The target here is a DUF3253 domain-containing protein from a Planctomycetaceae bacterium, and the sequence shown may be a single domain of it. The binder is a minibinder of 66 residues, built mainly from two helices. Everything below, structures and outcomes alike, was computed from models rather than measured, so each binding effect is a prediction.

Target sequence: MQASDTLTPQLRDHCTQVLEAYLIRDAASRSASPDYSGWLDRITRMDGLTARDLTSAHGFLIAEGLLRFEITGRSVGLQYQVSTLGRDMLRKANATSEEDEPDARTDVEEPDTRSAA

Starting binder sequence: EEEEAEEEEELLERKMRRFLRRLAALLRAFEETDDSEARREILADIMGMLVVYREVLRKRRRRRRR

Predicted structure:
Amino acid sequence: MQASDTLTPQLRDHCTQVLEAYLIRDAASRSASPDYSGWLDRITRMDGLTARDLTSAHGFLIAEGLLRFEITGRSVGLQYQVSTLGRDMLRKANATSEEDEPDARTDVEEPDTRSAA
Amino acid sequence: EEEEAEEEEELLERKMRRFLRRLAALLRAFEETDDSEARREILADIMGMLVVYREVLRKRRRRRRR
């Protein structure tokens, strides 16, 4: 059973949006600063998402390992980074939306052959 | 079949272990952080994980009790 199959369509959409937002910020930060650590502050506001939507999306992304977190400072809180798995999930989601791929090649955890950790 | 059931159980066990590890890290972070805004952010992540994972756990318990 895939993690995405247990999500409401709305939460799945929100998770995709949040991951995309972190990637956009990562690219912008990398361009803006040579000292960029690779870690980003929490996204606390997104058009179209309530605070609850963001909370649920972050929770899912962290629980599934799609978004990594780290404590970098006592007064800064958590910082975040999209994982390789998160990038792969986005790549598959975009391909499915574009080409309407078969369900057998859906996202991140596909049990039709052998699961890998 | 038995092989699929065993592999499924191993995957669940790994997911649970990772979930608990990540939750423990967030709880430690909350305990070690003094800034109220940072603590709110950590609590938000903890809450989100629990809400989402609770549904996964409920689903798993119905399929295999014990």

In the starting model, both helices lay against the target. On helix 1, the binder's R22, A25 and L26 gathered around the target's F69, with L26 also reaching L78, while A29 sat against I71. K15, on the same helix, formed a salt bridge with the target's E64. On helix 2, I42 covered the target's L78, and M49 and V52 met a patch that included G59, F60 and A63. D45 was the busiest polar residue, with a salt bridge to the target's R42 and an H-bond to Y80. E41 rested against R42 as well.

Each design below carried one or more substitutions and was compared with the working design, meaning the best one so far.

## L26W + A38K

For binding to the target, L26W + A38K was predicted to be very harmful, and the working design stayed as it was. L26 on helix 1 had been nestled against the target's F69 and L78, and A38 on helix 2 had lightly brushed V76 and G77. The model could not place the new binder reliably, so there are no new contacts to read. One possible reason is size: both new side chains are much larger than the ones they replaced. The pair was tried together, so neither substitution can be blamed alone.

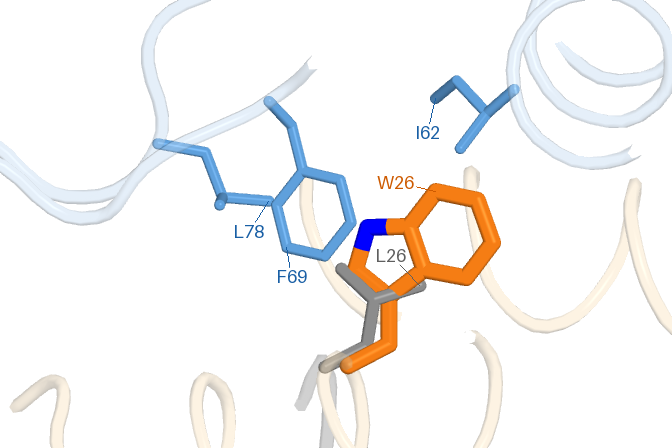
Close-up of L26W, with the old side chain in gray, the new one in orange and the target's I62, F69 and L78 in blue. Dashes in these pictures mark polar contacts in a single prediction; the text follows the consensus of the predictions, so the two can differ.

## L11M + I42E

The L11M + I42E variant was predicted to engage the target far less strongly than the working design did, and it was set aside. The binder's L11, on helix 1, had no lasting contact with the target. I42, on helix 2, lay against the target's L78. Again the model gave no trustworthy placement. Putting a charged glutamate where isoleucine had met a greasy leucine probably hurt, though the two changes were not separated.

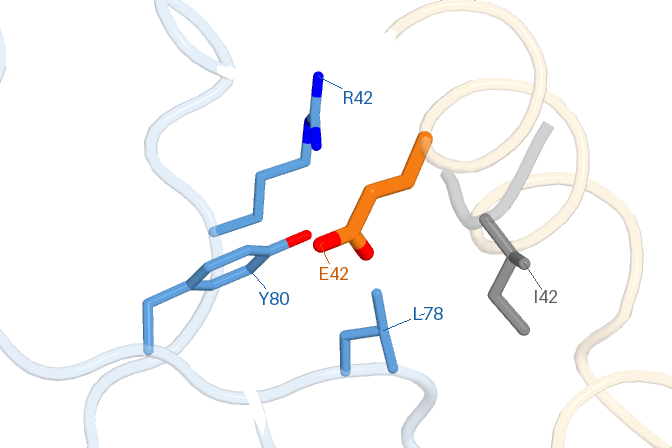
Close-up of I42E, laid onto the earlier design's pose, with the target's R42, L78 and Y80.

## K15F + E41D

With K15F + E41D introduced into the binder, binding to the target was expected to improve, and both substitutions were carried forward. On helix 1, K15 gave up its salt bridge with the target's E64, and F15 rested against that same residue instead. On helix 2, E41 had touched only R42. D41 kept that contact, added L78, and made an H-bond from its side chain to the backbone of L78. The whole pose shifted too: D35, in the loop between the helices, gained an H-bond to the backbone of G77, and A38 now sat against G77. Aspartate keeps the negative charge that suits R42, which may be part of the story, but the shares of the two substitutions are unknown.

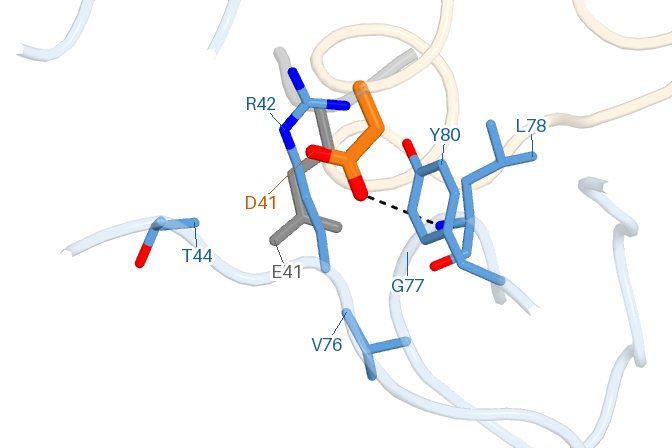
Close-up of E41D, with the target's R42, T44, V76, G77, L78 and Y80.

## E8L + D41N

For binding to the target, E8L + D41N was predicted to be harmful, so the working design kept E8 and D41. Position 8, on helix 1, touched nothing on the target before or after. At position 41, asparagine still lay against the target's R42 but lost both the contact with L78 and the H-bond to its backbone. D35's H-bond to the backbone of G77 went as well. Asparagine is close to aspartate in size but has no charge, so a weaker match to R42 is a plausible cause.

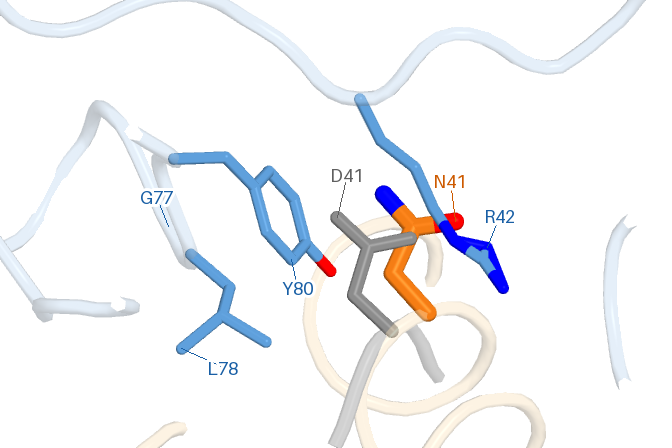
Close-up of D41N, with the target's R42, G77, L78 and Y80.

## R17S + R22Y

The R17S + R22Y variant was modelled as engaging the target less strongly than the working design did, and it was not kept. R17 had no lasting contact on helix 1, and neither did its serine replacement. R22, on the same helix, had lain against the target's I62 and A63 and made H-bonds to their backbones. Y22 still covered both residues, but without the H-bonds. Those that D35 and D41 made to the target's backbone disappeared too. The likeliest reading is that tyrosine replaced the bulk of arginine but not its polar contacts.

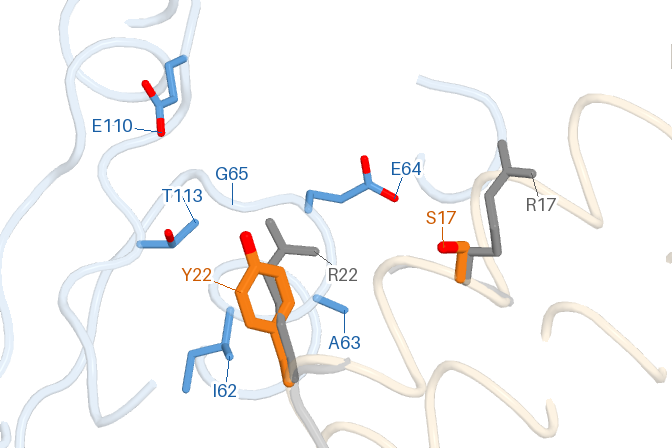
Close-up of R22Y and R17S, with the target's I62, A63, E64, G65, E110 and T113.

## L11E + A29L + V51I + Y53R

With L11E + A29L + V51I + Y53R introduced into the binder, binding to the target was predicted to improve, and all four were carried forward. On helix 1, E11 picked up contact with the target's Q2 and an H-bond to the backbone of A3, where L11 had made no lasting contact. Further along, A29 had rested against I71 alone, while L29 reached both F69 and I71. On helix 2, position 51 only grazed S56 in either form, and position 53 stayed clear of the target. A larger nonpolar side chain at position 29 suits that greasy pair, but the gain belongs to the group of four.

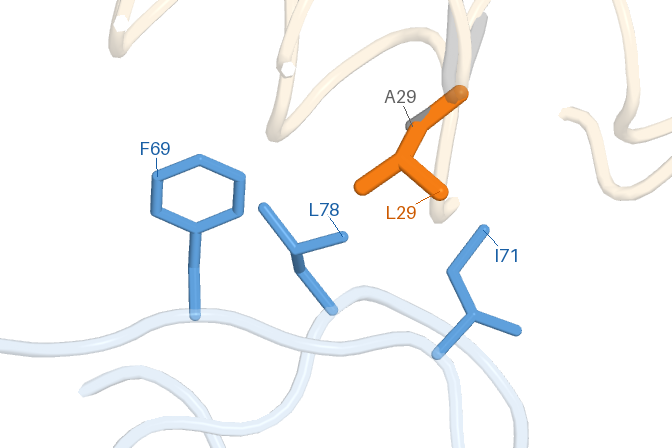
Close-up of A29L, with the target's F69, I71 and L78.

## E4W + R18K + I42W + G48F

For binding to the target, E4W + R18K + I42W + G48F was predicted to be very harmful, and none of it was retained. E4, on helix 1, had been free of the target, and R18 had come only lightly near A63 and E64. On helix 2, I42 covered L78, and G48 ran close to the target's T55, S56 and G59. The model lost any dependable placement. Three of the four changes brought in large aromatic rings, and crowding is a reasonable suspicion, particularly at G48, which has no side chain of its own. The design cannot say which change mattered most.

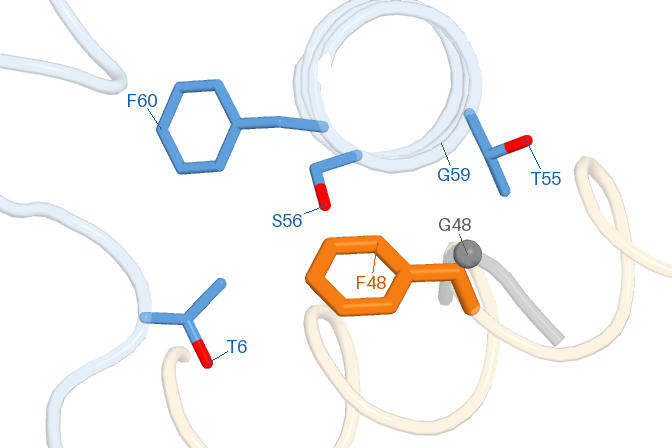
Close-up of G48F, with the target's T6, T55, S56, G59 and F60.

## E1S + M49L

The E1S + M49L variant was predicted to engage the target more strongly than the working design did, and both substitutions were carried forward. Position 1, at the binder's start, made no lasting contact in either form. On helix 2, M49 and L49 met the same two target residues, G59 and A63. The one listed gain was nearby, where V52 now rested against G59 as well. That is a small change, and the contacts do not fully explain the improvement.

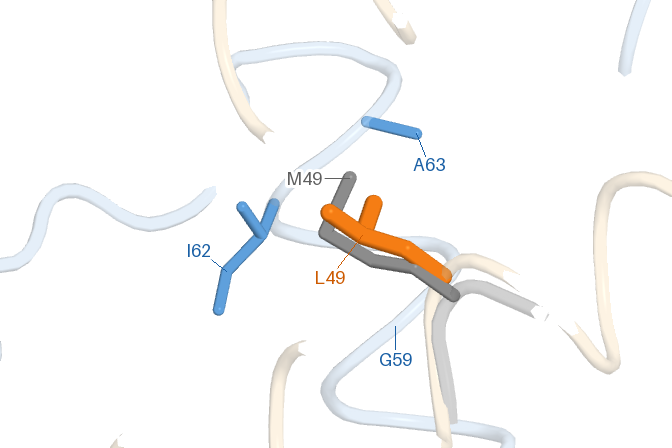
Close-up of M49L, with the target's G59, I62 and A63.

## D41I + G48D

With D41I + G48D introduced into the binder, binding to the target was expected to weaken greatly, and the working design was unchanged. Both positions are on helix 2. D41 had been touching the target's R42 and L78, with its H-bond to the backbone of L78, and G48 had passed close to T55 and G59. No reliable pose came back. Isoleucine cannot offer R42 a negative charge, which may have contributed, but the effect of G48D is tangled up with it.

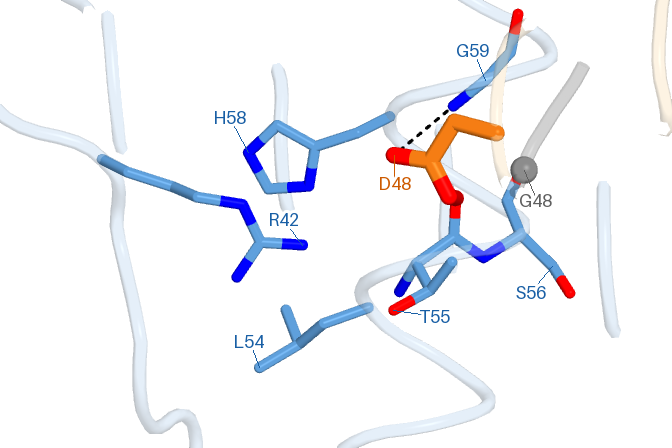
Close-up of G48D, with the target's R42, L54, T55, S56, H58 and G59.

## R22A + L29V + E37M + D41L

For binding to the target, R22A + L29V + E37M + D41L was predicted to be very harmful, and all four were dropped. On helix 1, A22 lost the H-bond to the backbone of I62 and was left grazing I62 and F69, while V29 kept I71 but let go of F69. On helix 2, M37 no longer met V76, and L41 held R42 but lost L78 and the H-bond to its backbone. D35 and A38 also let go of G77. A new H-bond from R18 to the backbone of E64 did not make up for this. Shorter side chains at 22 and 29 probably reached less of the target, but the four changes cannot be ranked.

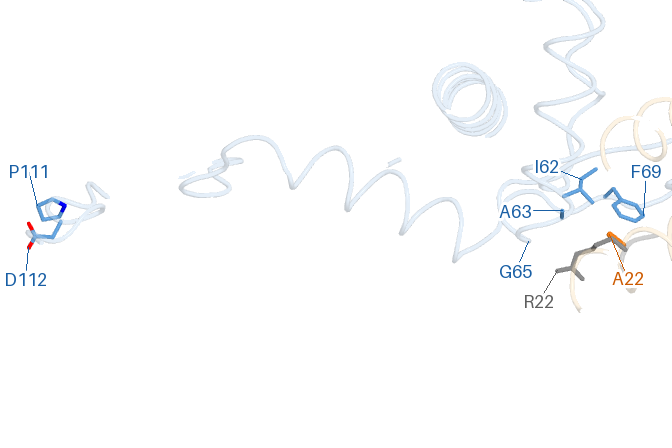
Close-up of R22A, with the target's I62, A63, G65, F69, P111 and D112.

## R21A + E37R + A44E + R63K

The R21A + E37R + A44E + R63K variant was predicted to engage the target about as strongly as the working design did, so the working design stayed in place. R21, on helix 1, was free of the target before and after. On helix 2, E37 had touched V76, whereas R37 moved to S75 and made an H-bond to its backbone. E44 gained contact with R42 and an H-bond to T55, and K63 exchanged an H-bond to the backbone of D5 for a salt bridge with D5. D35's H-bond moved from the backbone of G77 to that of S75. Contacts were traded as well as gained, and the new ones brought no predicted advantage.

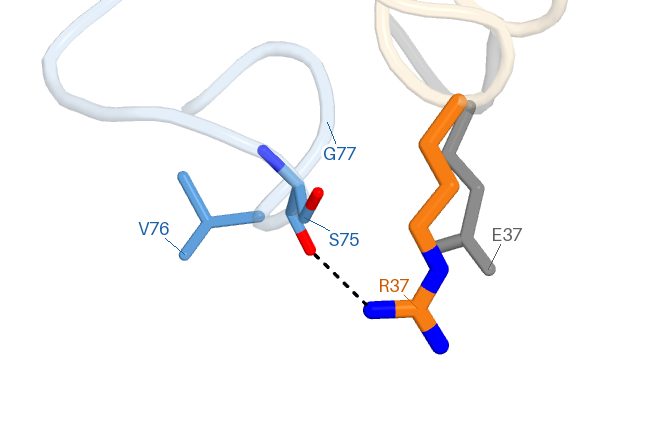
Close-up of E37R, with the target's S75, V76 and G77.

## F15L + E37R + I42M + K59L

With F15L + E37R + I42M + K59L introduced into the binder, binding to the target was predicted to weaken, and the four were set aside. On helix 1, L15 rested against A3 and E64. On helix 2, R37 met S75 and V76, M42 touched I71 as well as L78, and L59 only skimmed T6, where K59 had covered T6 and L7. The cost showed up elsewhere: A25 and L29 both lost the target's F69. That loss of nonpolar contact may explain the result, though no single substitution can be held responsible.

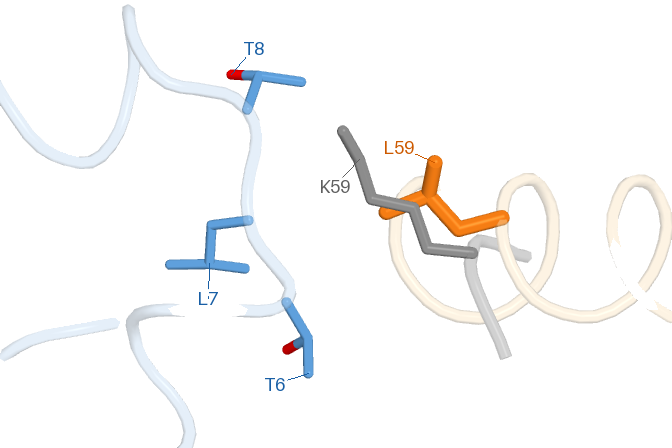
Close-up of K59L, with the target's T6, L7 and T8.

## E11V + E37Q

For binding to the target, E11V + E37Q was predicted to be inconsequential, and neither was carried forward. On helix 1, E11 had rested against Q2, and V11 met A3 instead. On helix 2, Q37 kept E37's contact with V76 and added G77, while D35 also came to rest against V76. Neither position seemed to depend on a negative charge, at least in this pairing.

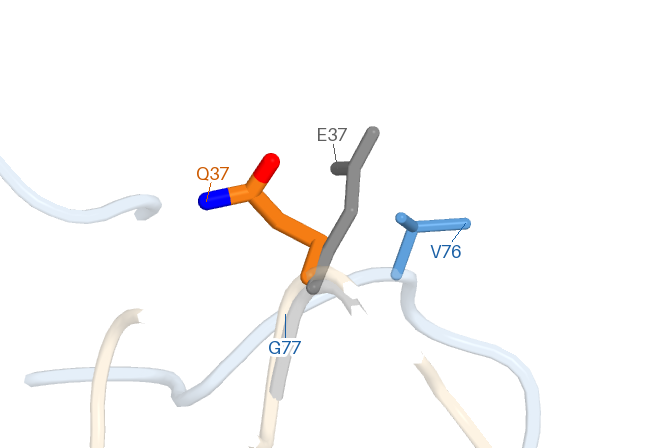
Close-up of E37Q, with the target's V76 and G77.

## E3A + V56A + K59S + R66Q

The E3A + V56A + K59S + R66Q variant was modelled as engaging the target about as strongly as the working design did, and the working design was kept. Positions 3 and 66, near the two ends of the binder, had no lasting contact in either form. On helix 2, V56 had grazed T6 and A56 did not, while K59's contact with T6 and L7 shrank to a light touch on D5 and T6 from S59. These contacts at the edge may contribute little.

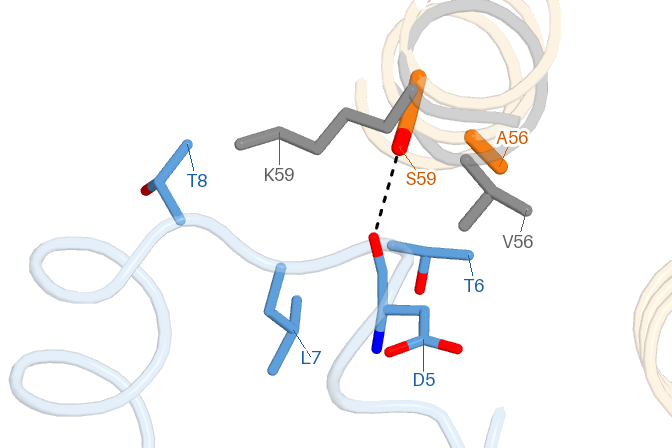
Close-up of K59S and V56A, with the target's D5, T6, L7 and T8.

## E11Y + F15E + D41I + M47L

With E11Y + F15E + D41I + M47L introduced into the binder, binding to the target was expected to weaken greatly, and nothing was carried forward. On helix 1, Y11 moved from Q2 to M1, and E15 lost F15's light contact with A63 and E64. On helix 2, I41 still touched R42 and L78 but lacked the H-bond to the backbone of L78, while L47 met T55 just as M47 had. E37 and D35 lost their contacts with V76 and G77. Glutamate at 15 put a negative charge near the target's own E64, a likely source of repulsion, but the other changes may have mattered too.

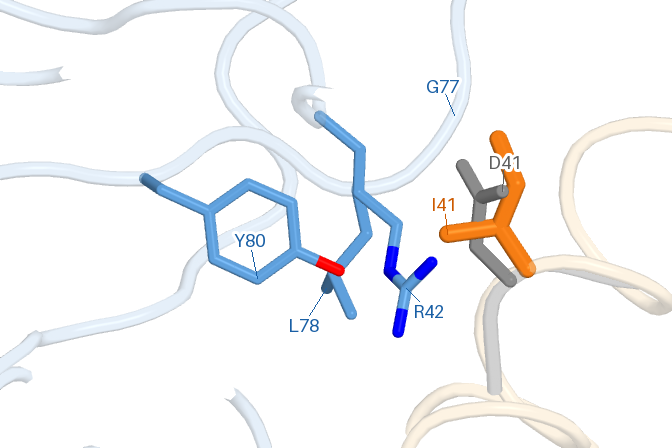
Close-up of D41I, with the target's R42, G77, L78 and Y80.

## E55M + L57T

For binding to the target, E55M + L57T was predicted to be inconsequential, and the working design stayed as it was. Both positions are on helix 2, and neither had made lasting contact. M55 now rested against the target's L11, while T57 remained clear. One extra nonpolar contact was evidently not enough to shift the prediction.

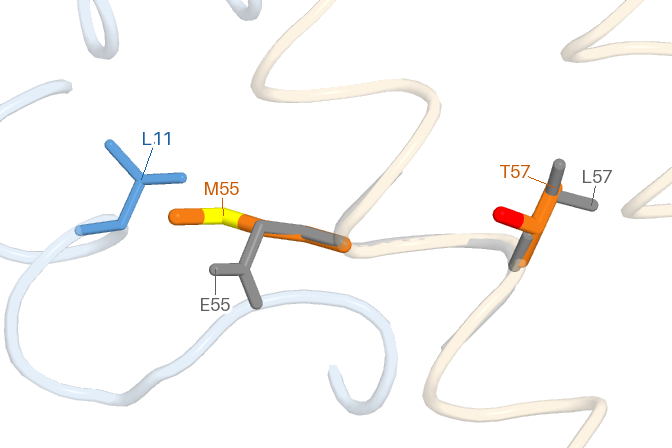
Close-up of E55M and L57T, with the target's L11.

## G48S + K59S

The G48S + K59S variant was predicted to engage the target less strongly than the working design did, and it was not kept. On helix 2, S48 gained contact with T55 and H58 and an H-bond to the backbone of T55. S59 only skimmed T6. Meanwhile D41 lost R42, E37 lost V76, and D35's H-bond moved from the backbone of G77 to that of S75. K59S had also been part of a design that held level, so suspicion leans toward G48S, without proof.

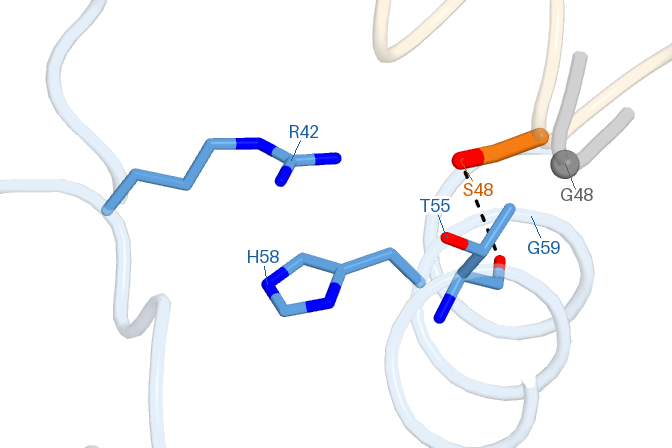
Close-up of G48S, with the target's R42, T55, H58 and G59.

## The design that came out on top

The best design overall was the one reached with E1S + M49L. It also carried K15F, E41D, L11E, A29L, V51I and Y53R, and it was predicted to bind far better than the starting design.

Final binder sequence: SEEEAEEEEEELERFMRRFLRRLAALLRLFEETDDSEARRDILADIMGLLIVRREVLRKRRRRRRR

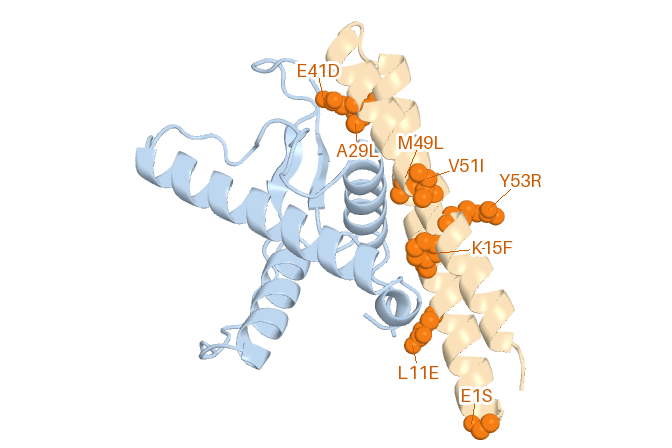
The whole final complex, with the target in pale blue, the binder in pale orange and the side chains that differ from the start as orange spheres.

## What this target wants from a binder

The predictions favor a nonpolar core facing the target's F69, I71 and L78. Leucine suited binder positions 26 and 29, and isoleucine suited 42, where glutamate, tryptophan and methionine all appeared in weaker designs. Leucine also served well at 49, against G59 and A63.

Around that core, the target's R42 favors negative charge. D45 met it in both the starting and final models, though that position was never varied. At 41, aspartate was the best residue seen, and every design that replaced it with asparagine, isoleucine or leucine was predicted to be weaker. Arginine at 22 looked valuable for its H-bond to the target's backbone, since the designs with tyrosine or alanine there both fell behind.

Position 48 is best left as glycine: phenylalanine, aspartate and serine each came with a predicted loss. Phenylalanine at 15 was also worth keeping, as the designs with leucine or glutamate there did worse. Positions 11, 37 and 59 looked more forgiving, since each changed in at least one design that held level, although other changes there came with losses.

What to avoid is charge facing L78, extra bulk where helix 2 runs close to the target, and trading away D41 or R22. Most of these substitutions were tried in groups, so the advice about single positions remains tentative.